# Minibinder design against a fascin-like domain

An isoleucine on one of the target's β-strands stood out at this site: in the starting complex, a binder strand paired with its backbone while aromatic rings from a binder helix lay against its side chain. The target was a fascin-like domain-containing protein from Euteleostomi, and the design was an 83-residue minibinder. All structures and outcomes here came from computation, and none was measured.

Target sequence: MFDIEWLGRRVALRANNGKYVCTKKNGQLAAVSESLGEDEQFVLKLINRPILVLRGENGFVCHHKNSNTLDASRSGYDIFSLLFSDGAYHIKSVNEKFWYVSGSGLVCTDGDKPEDFFFEFVEYGRVGIKGQNGKYLRGDQGGTLMGDGFSVDASSLWEH

Starting binder: MKKYKLDELLRFYFSDDYVLIAEFGDEFDYYYDEEYDYDEIIDSSNKERYLFELEHKGKKIALLFMVDINGNEYYYLFQKRKV

Predicted complex (target, then binder):
Amino acid sequence: MFDIEWLGRRVALRANNGKYVCTKKNGQLAAVSESLGEDEQFVLKLINRPILVLRGENGFVCHHKNSNTLDASRSGYDIFSLLFSDGAYHIKSVNEKFWYVSGSGLVCTDGDKPEDFFFEFVEYGRVGIKGQNGKYLRGDQGGTLMGDGFSVDASSLWEH
Amino acid sequence: MKKYKLDELLRFYFSDDYVLIAEFGDEFDYYYDEEYDYDEIIDSSNKERYLFELEHKGKKIALLFMVDINGNEYYYLFQKRKV
């Protein structure tokens, strides 16, 4: 099995033999590189999932009532747009505003400018979503979506 | 279980022909298309599907990630058919 190594806007593929996939000069792919340099890093783009619906351990993500903040504990869900930007993603709500993580760690959906979110695809089709602050989106104890997760765990893994 | 042809999936999303070049193992193995029935791979692994495009210096690779009903993880690498 390949391991995907997440390098911000880039990824590397490490084969079971411990070597990295690279594109050789003849165009052939091979897991032959022992070093992680320019030829071993790829821009990875998710192709077949243009919309975002997130389900976590406590339920789906949707807006809190009359709010620009998000509830991660609902039986119903909101649909968000996922926009690719050079190895990262911008997330947009139906009101054409963008997600961002506030200084308090609260995920807000009323941004005039996008923020980069880094999707790290893990086992069983789940994803960790890391903000520009280097922390993962997680559902807190109150059911609010926060961008303050230090690690990938049950509260910060999402079914997409 | 749903069935569909993997080459139709790749053509739908990429508008190009791709050939299977590797799957999970100790190192990359090269599989020539045409003699490999990867429709059955889709059928046996149809639980979770992510289709990625990887790009380096204009060269593009498709990566299909699948998980079967038993939780086994599968990775399939495809390269754009040379024309």

Binder strand 3 ran alongside target V43 to R49, the stretch containing that isoleucine, I47. Strands 4 and 5 reached toward target F2, L29 and Y124. Each mutant was made from the baseline, the top-ranked design at that point, and compared with it.

## The target's N-terminus

F24I, in binder strand 1, ranked worse than the starting design. The phenylalanine had only grazed target F2, yet with isoleucine the binder could not be placed reliably on the target. So light a contact did not explain the loss, although the ring may have helped support the binder's own fold.

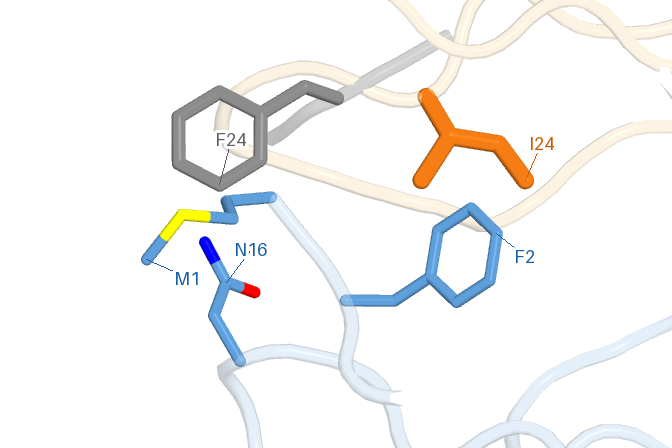
Binder F24I near target M1, F2 and N16, with the old side chain in gray, the new one in orange and target residues in blue. Only one of the repeated predictions is pictured each time, with dashes for its possible hydrogen bonds; the text goes by what most predictions agree on, which may be fewer bonds.

Y75F, in strand 5, was predicted to bind better and became the baseline. The tyrosine had rested against target F2, and the phenylalanine reached I4 as well. Removing the hydroxyl probably suited this nonpolar patch. Elsewhere, binder F24 met target A15 and binder Y31 engaged target A30 and A31, while binder H56 lost some of its hydrogen bonds.

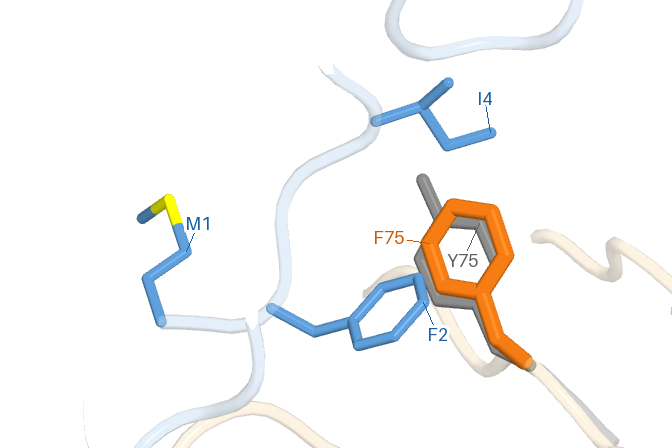
Binder Y75F beside target M1, F2 and I4.

## Helix 1 and the rim of the interface

The combination of Y13N, G71V and K82N gave a predicted loss. Binder Y13 had covered target I47 and N48, and binder K82 had hydrogen-bonded to the backbone of target N26. Neither asparagine kept a lasting contact. V71 gained a backbone hydrogen bond to target Y124, but the binder shifted and lost its bonds to target N16.

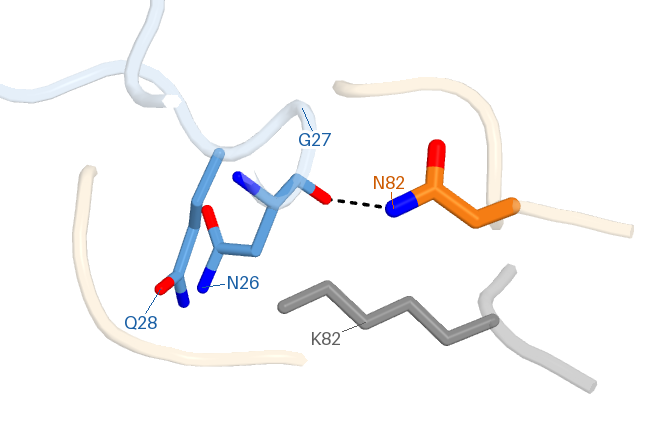
Binder K82N with target N26, G27 and Q28.

Y13N alone ranked far worse than the baseline. Without the ring over target I47 and N48, no dependable complex emerged, suggesting that a small polar amide could not replace that broad surface. The two accompanying substitutions had apparently softened the loss in the preceding mutant. Neither mutant was kept.

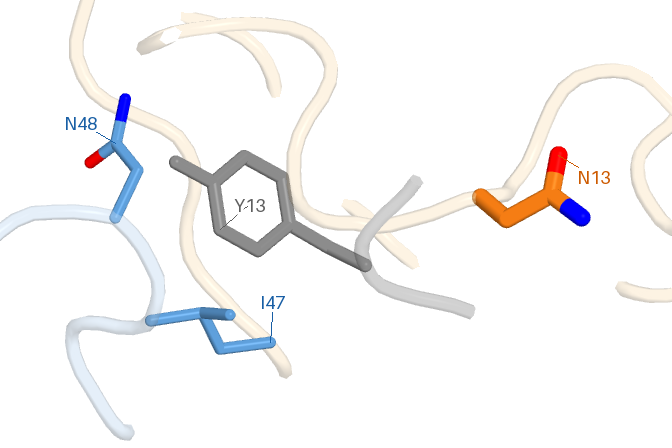
Binder Y13N next to target I47 and N48.

## The face of strands 4 and 5

Together, I61Y, F65R and Q79R produced a predicted gain, and all three were carried forward. Binder Y61 kept the isoleucine's contact with target L29, gave up F42 and hydrogen-bonded to the backbone of G27. R79 lost the glutamine's bond to that same glycine. R65 replaced a glancing phenylalanine contact with a hydrogen bond to the backbone of target V122. The new bonds may have helped, but this mutant did not separate their effects.

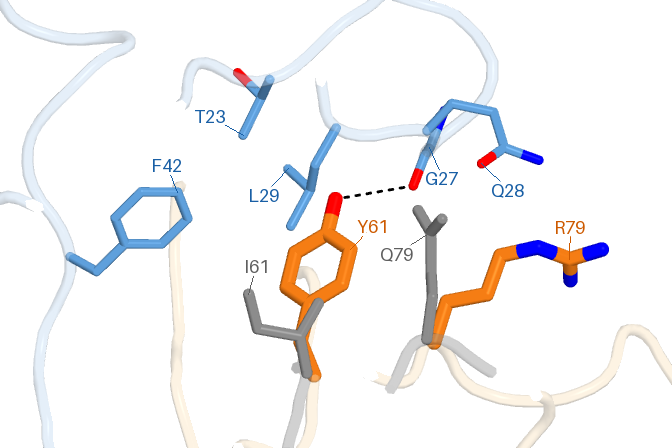
Binder I61Y and Q79R among target T23, G27, Q28, L29 and F42.

A mutant carrying F28W, L63W and E73L was expected to be a weaker binder and was dropped. W63 pressed against target I4, L13 and L44, which the leucine had scarcely reached. However, W28 found no stable partner, L73 only brushed target E123, and binder G25 and D29 lost hydrogen bonds to target N16. Disruption around that binder loop may have outweighed the extra hydrophobic contact, or W63 may have been too bulky.

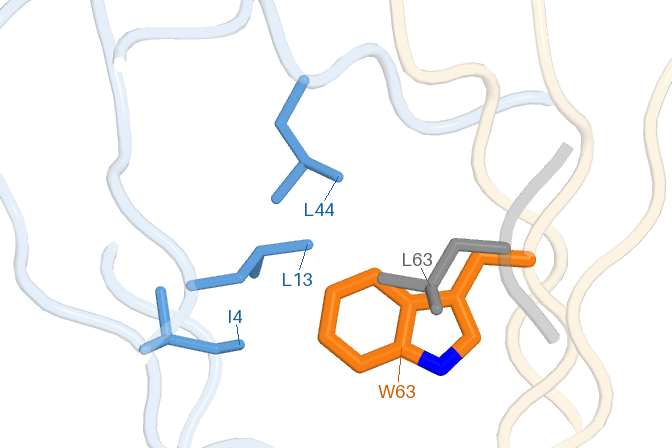
Binder L63W facing target I4, L13 and L44.

## The strand pairing around target I47

F14M, E53F and F75Y together brought a large predicted loss. In the baseline, binder F14 and E53 both touched target I47, and F75 lay against target F2 and I4. The mutant had no trustworthy bound arrangement to compare. F75Y undid an earlier favorable substitution and plausibly contributed, though its share was unknown.

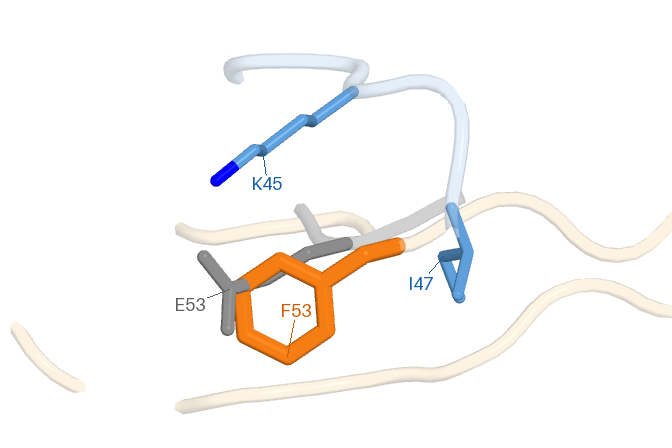
Binder E53F alongside target K45 and I47.

The single substitution E53D was predicted to bind far worse. Binder E53 had paired with target K45 through backbone hydrogen bonding and leaned on I47, whereas the aspartate mutant could not be docked with confidence. Since the charge was unchanged, shorter reach or aspartate's poor fit to β-strands was the likelier cause.

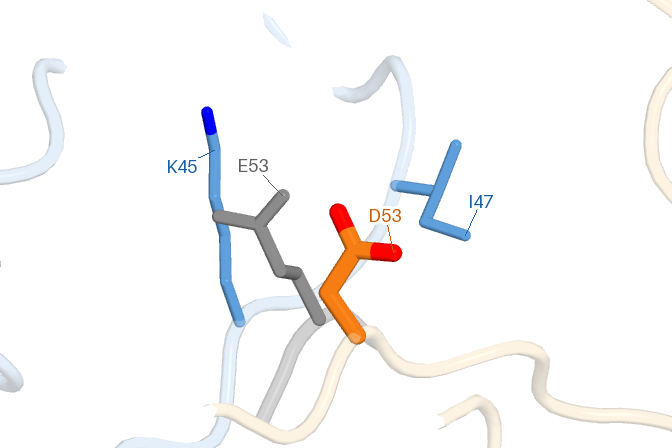
Binder E53D alongside target K45 and I47.

With F28H and L51V, the ranking was essentially unchanged, and the baseline stayed. Binder V51 preserved the leucine's backbone bonds and packing with target I47 and N48, as might be expected of a hydrophobic residue that favors strands. H28, like the phenylalanine, only skimmed target N16.

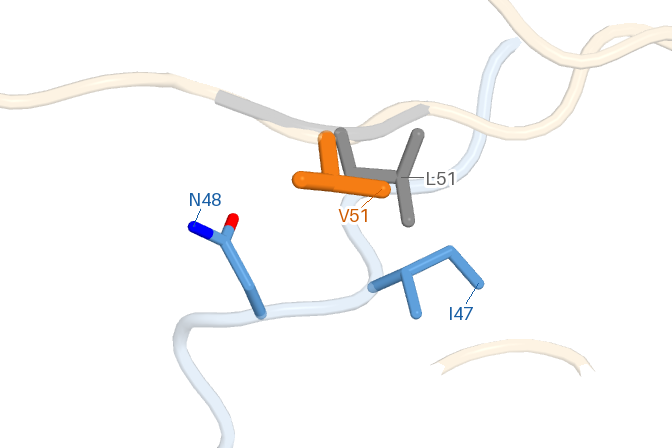
Binder L51V against target I47 and N48.

Pairing L51I with E73Q made no appreciable predicted difference, and neither was retained. Binder I51 held the backbone bonds and the contact with target N48, although its packing against I47 fell away. Q73 lost the glutamate's faint contacts with target E123 and Y124. Position 51 seemed to tolerate different aliphatic shapes while the strands stayed paired.

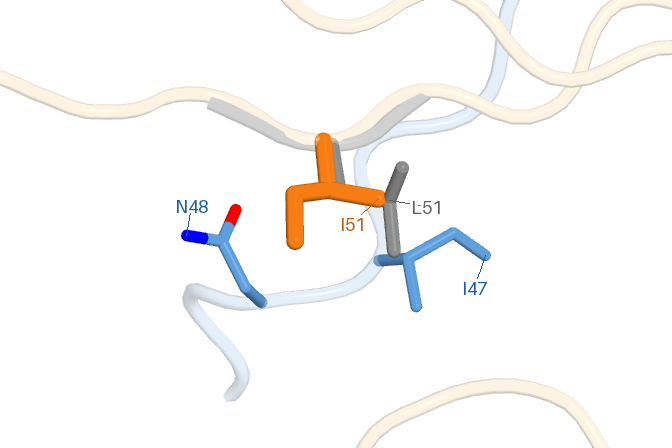
Binder L51I against target I47 and N48.

## The target loops around Y124 and G27

The S45P and R65F mutant ranked about level with the baseline and was not adopted. Binder position 45 had no persistent contact as either residue. Restoring F65 removed the hydrogen bond to target V122, leaving light contact with V122 and G125. That bond therefore looked dispensable, which pointed toward I61Y or Q79R as the source of the earlier gain.

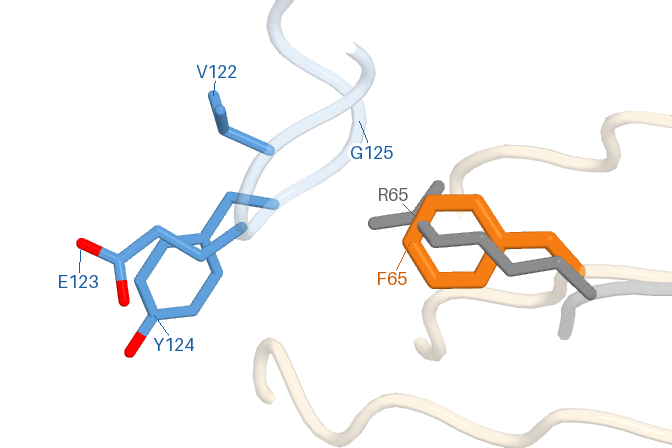
Binder R65F near target V122, E123, Y124 and G125.

Combining F14Y, F24Y and E73I led to a large predicted loss. Binder Y14 no longer held target I47, and neighboring Y13 lost N48. Y24 kept target F2 but exchanged A15 for M1, I73 made no lasting contact, and binder D29 lost its hydrogen bonds to target N16. Adding hydroxyls to rings on nonpolar surfaces may have been costly, but none of these substitutions was tested alone.

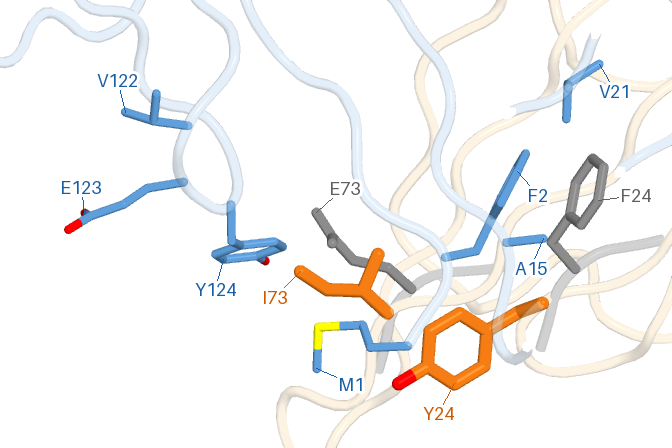
Binder F24Y and E73I with target M1, F2, A15, V21 and V122 to Y124.

R79W was expected to weaken binding and was set aside. The tryptophan lay against target G27 and Q28, which the arginine had merely brushed, but binder F14 lost its contact with target I47. A bulky ring at this loop may have gained local packing at the expense of the fit elsewhere.

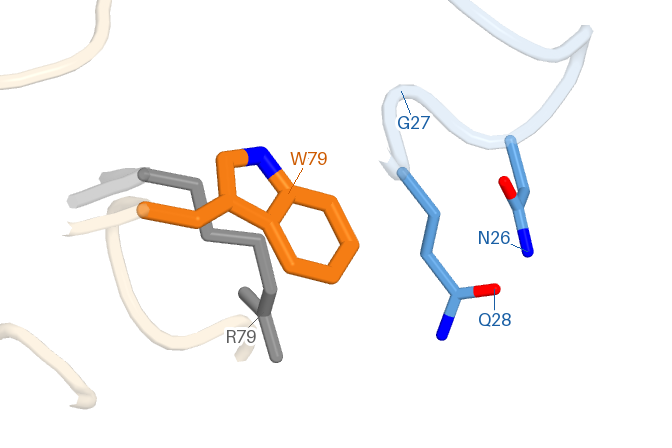
Binder R79W beside target N26, G27 and Q28.

## Along strand 3 and around its turn

E48S with R49Q ranked better, and this mutant became the baseline. Binder position 48 still grazed target R49, and position 49 still bonded through its backbone to target N48 and R49, so the contacts did not account for the gain. Removing a binder arginine near the target's arginine might have eased repulsion, but the two substitutions were not separated.

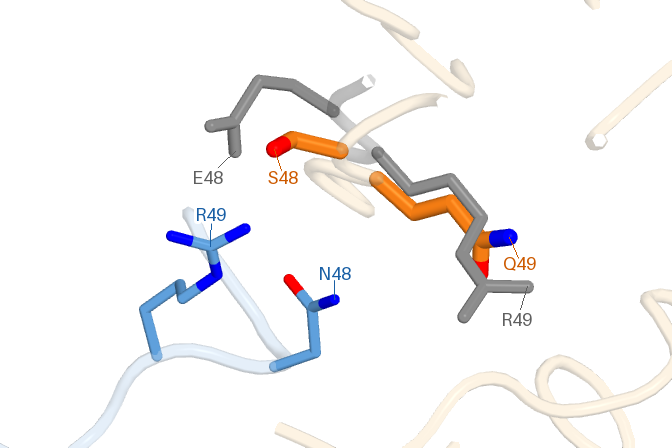
Binder E48S and R49Q opposite target N48 and R49.

The H56N and M66T mutant was predicted to bind worse. Binder N56 kept the histidine's hydrogen bonds to target T23 and the E38 backbone and added one to the Q41 backbone, but it lost the packing against D39. Position 66 had no regular target contact before or after. The loss could have reflected the missing histidine ring or an effect of T66 within the binder.

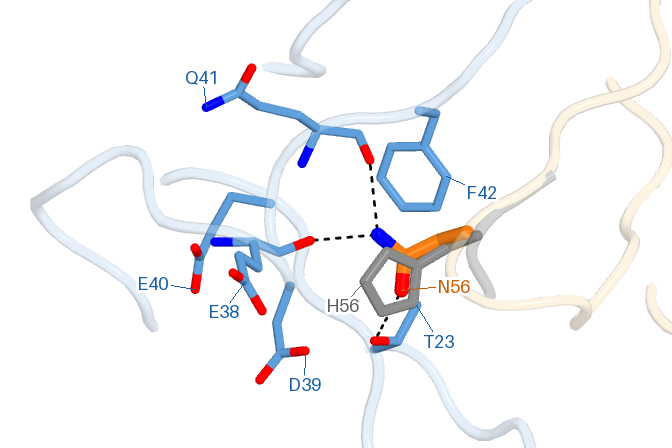
Binder H56N among target T23 and E38 to F42.

On its own, E53F gave a predicted loss. The phenylalanine retained both the backbone pairing with target K45 and the contact with I47, so the contacts offered no clear reason. Glutamate may have offered a useful combination of length and negative charge near K45, since both aspartate and phenylalanine fared worse.

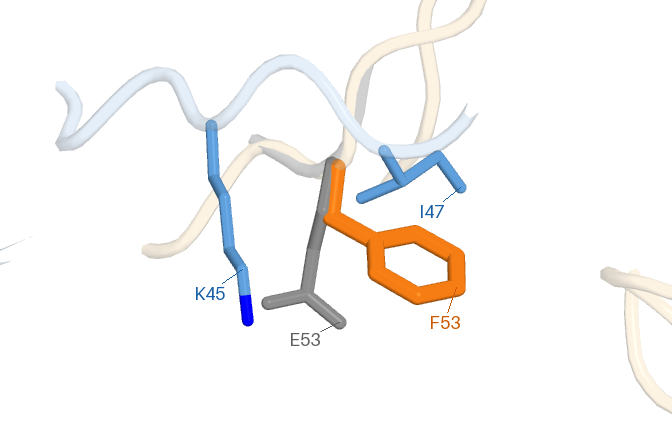
Binder E53F with target K45 and I47.

E23I together with K59R left predicted binding about the same, and the baseline was retained. Binder position 23 engaged the target in neither form. R59 settled against target G27, where the lysine had loosely approached K24, K25 and G27, but the closer contact brought no evident benefit.

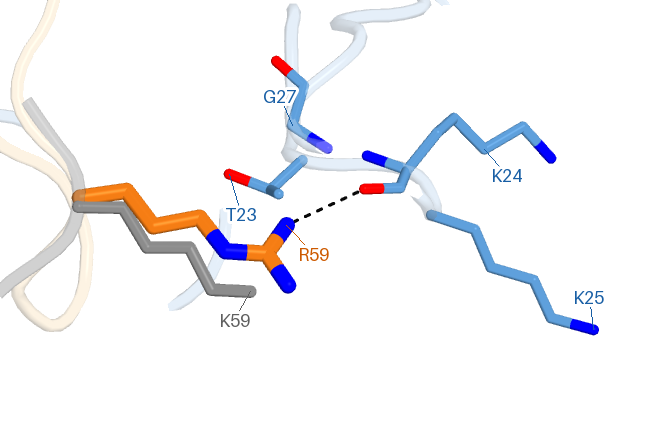
Binder K59R near target T23, K24, K25 and G27.

## The whole interface

The best design carried E48S, R49Q, I61Y, F65R, Y75F and Q79R. It ranked far better than the starting binder, and its interface was predicted with confidence.

Final binder: MKKYKLDELLRFYFSDDYVLIAEFGDEFDYYYDEEYDYDEIIDSSNKSQYLFELEHKGKKYALLRMVDINGNEYFYLFRKRKV

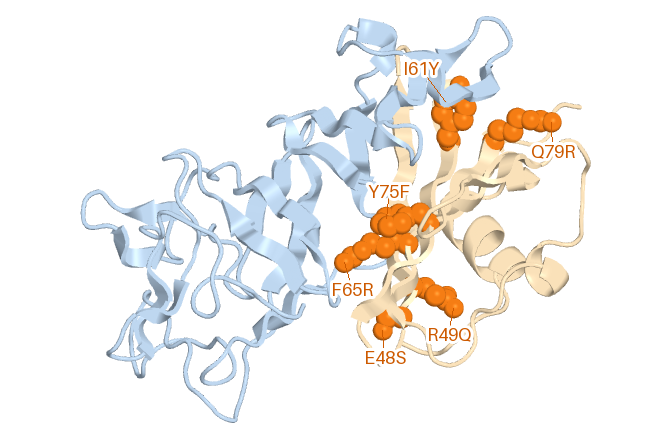
The final complex, with the target in pale blue, the binder in pale orange and side chains that differ from the start as orange spheres.

The predictions favored a binder whose strand 3 paired with the target, joining the backbones of binder L51, E53 and E55 to target I47, K45 and V43. Binder Y50, F52 and L54, which were never varied, covered the hydrophobic surface of target F42, L44, L46 and F121. Position 51 accepted leucine, valine or isoleucine, whereas position 53 did best as glutamate.

Around that strand, the predictions favored aromatic side chains: tyrosine at binder position 13 over target I47 and N48, and phenylalanine at 24 and 75 against the target's N-terminus. Support for F14, H56, Y61 and the neutral polar pair S48 and Q49 came only from combined substitutions. Several lower-ranked mutants also lost hydrogen bonds from binder G25 or D29 to target N16, so these looked worth preserving.

The changes to avoid, by these predictions, were replacing the rings at 13 or 24 with smaller side chains, restoring the hydroxyl at 75, and placing aspartate or phenylalanine at 53. Tryptophan at 79 was also disfavored, as its extra packing at the rim came with a lost contact on target I47.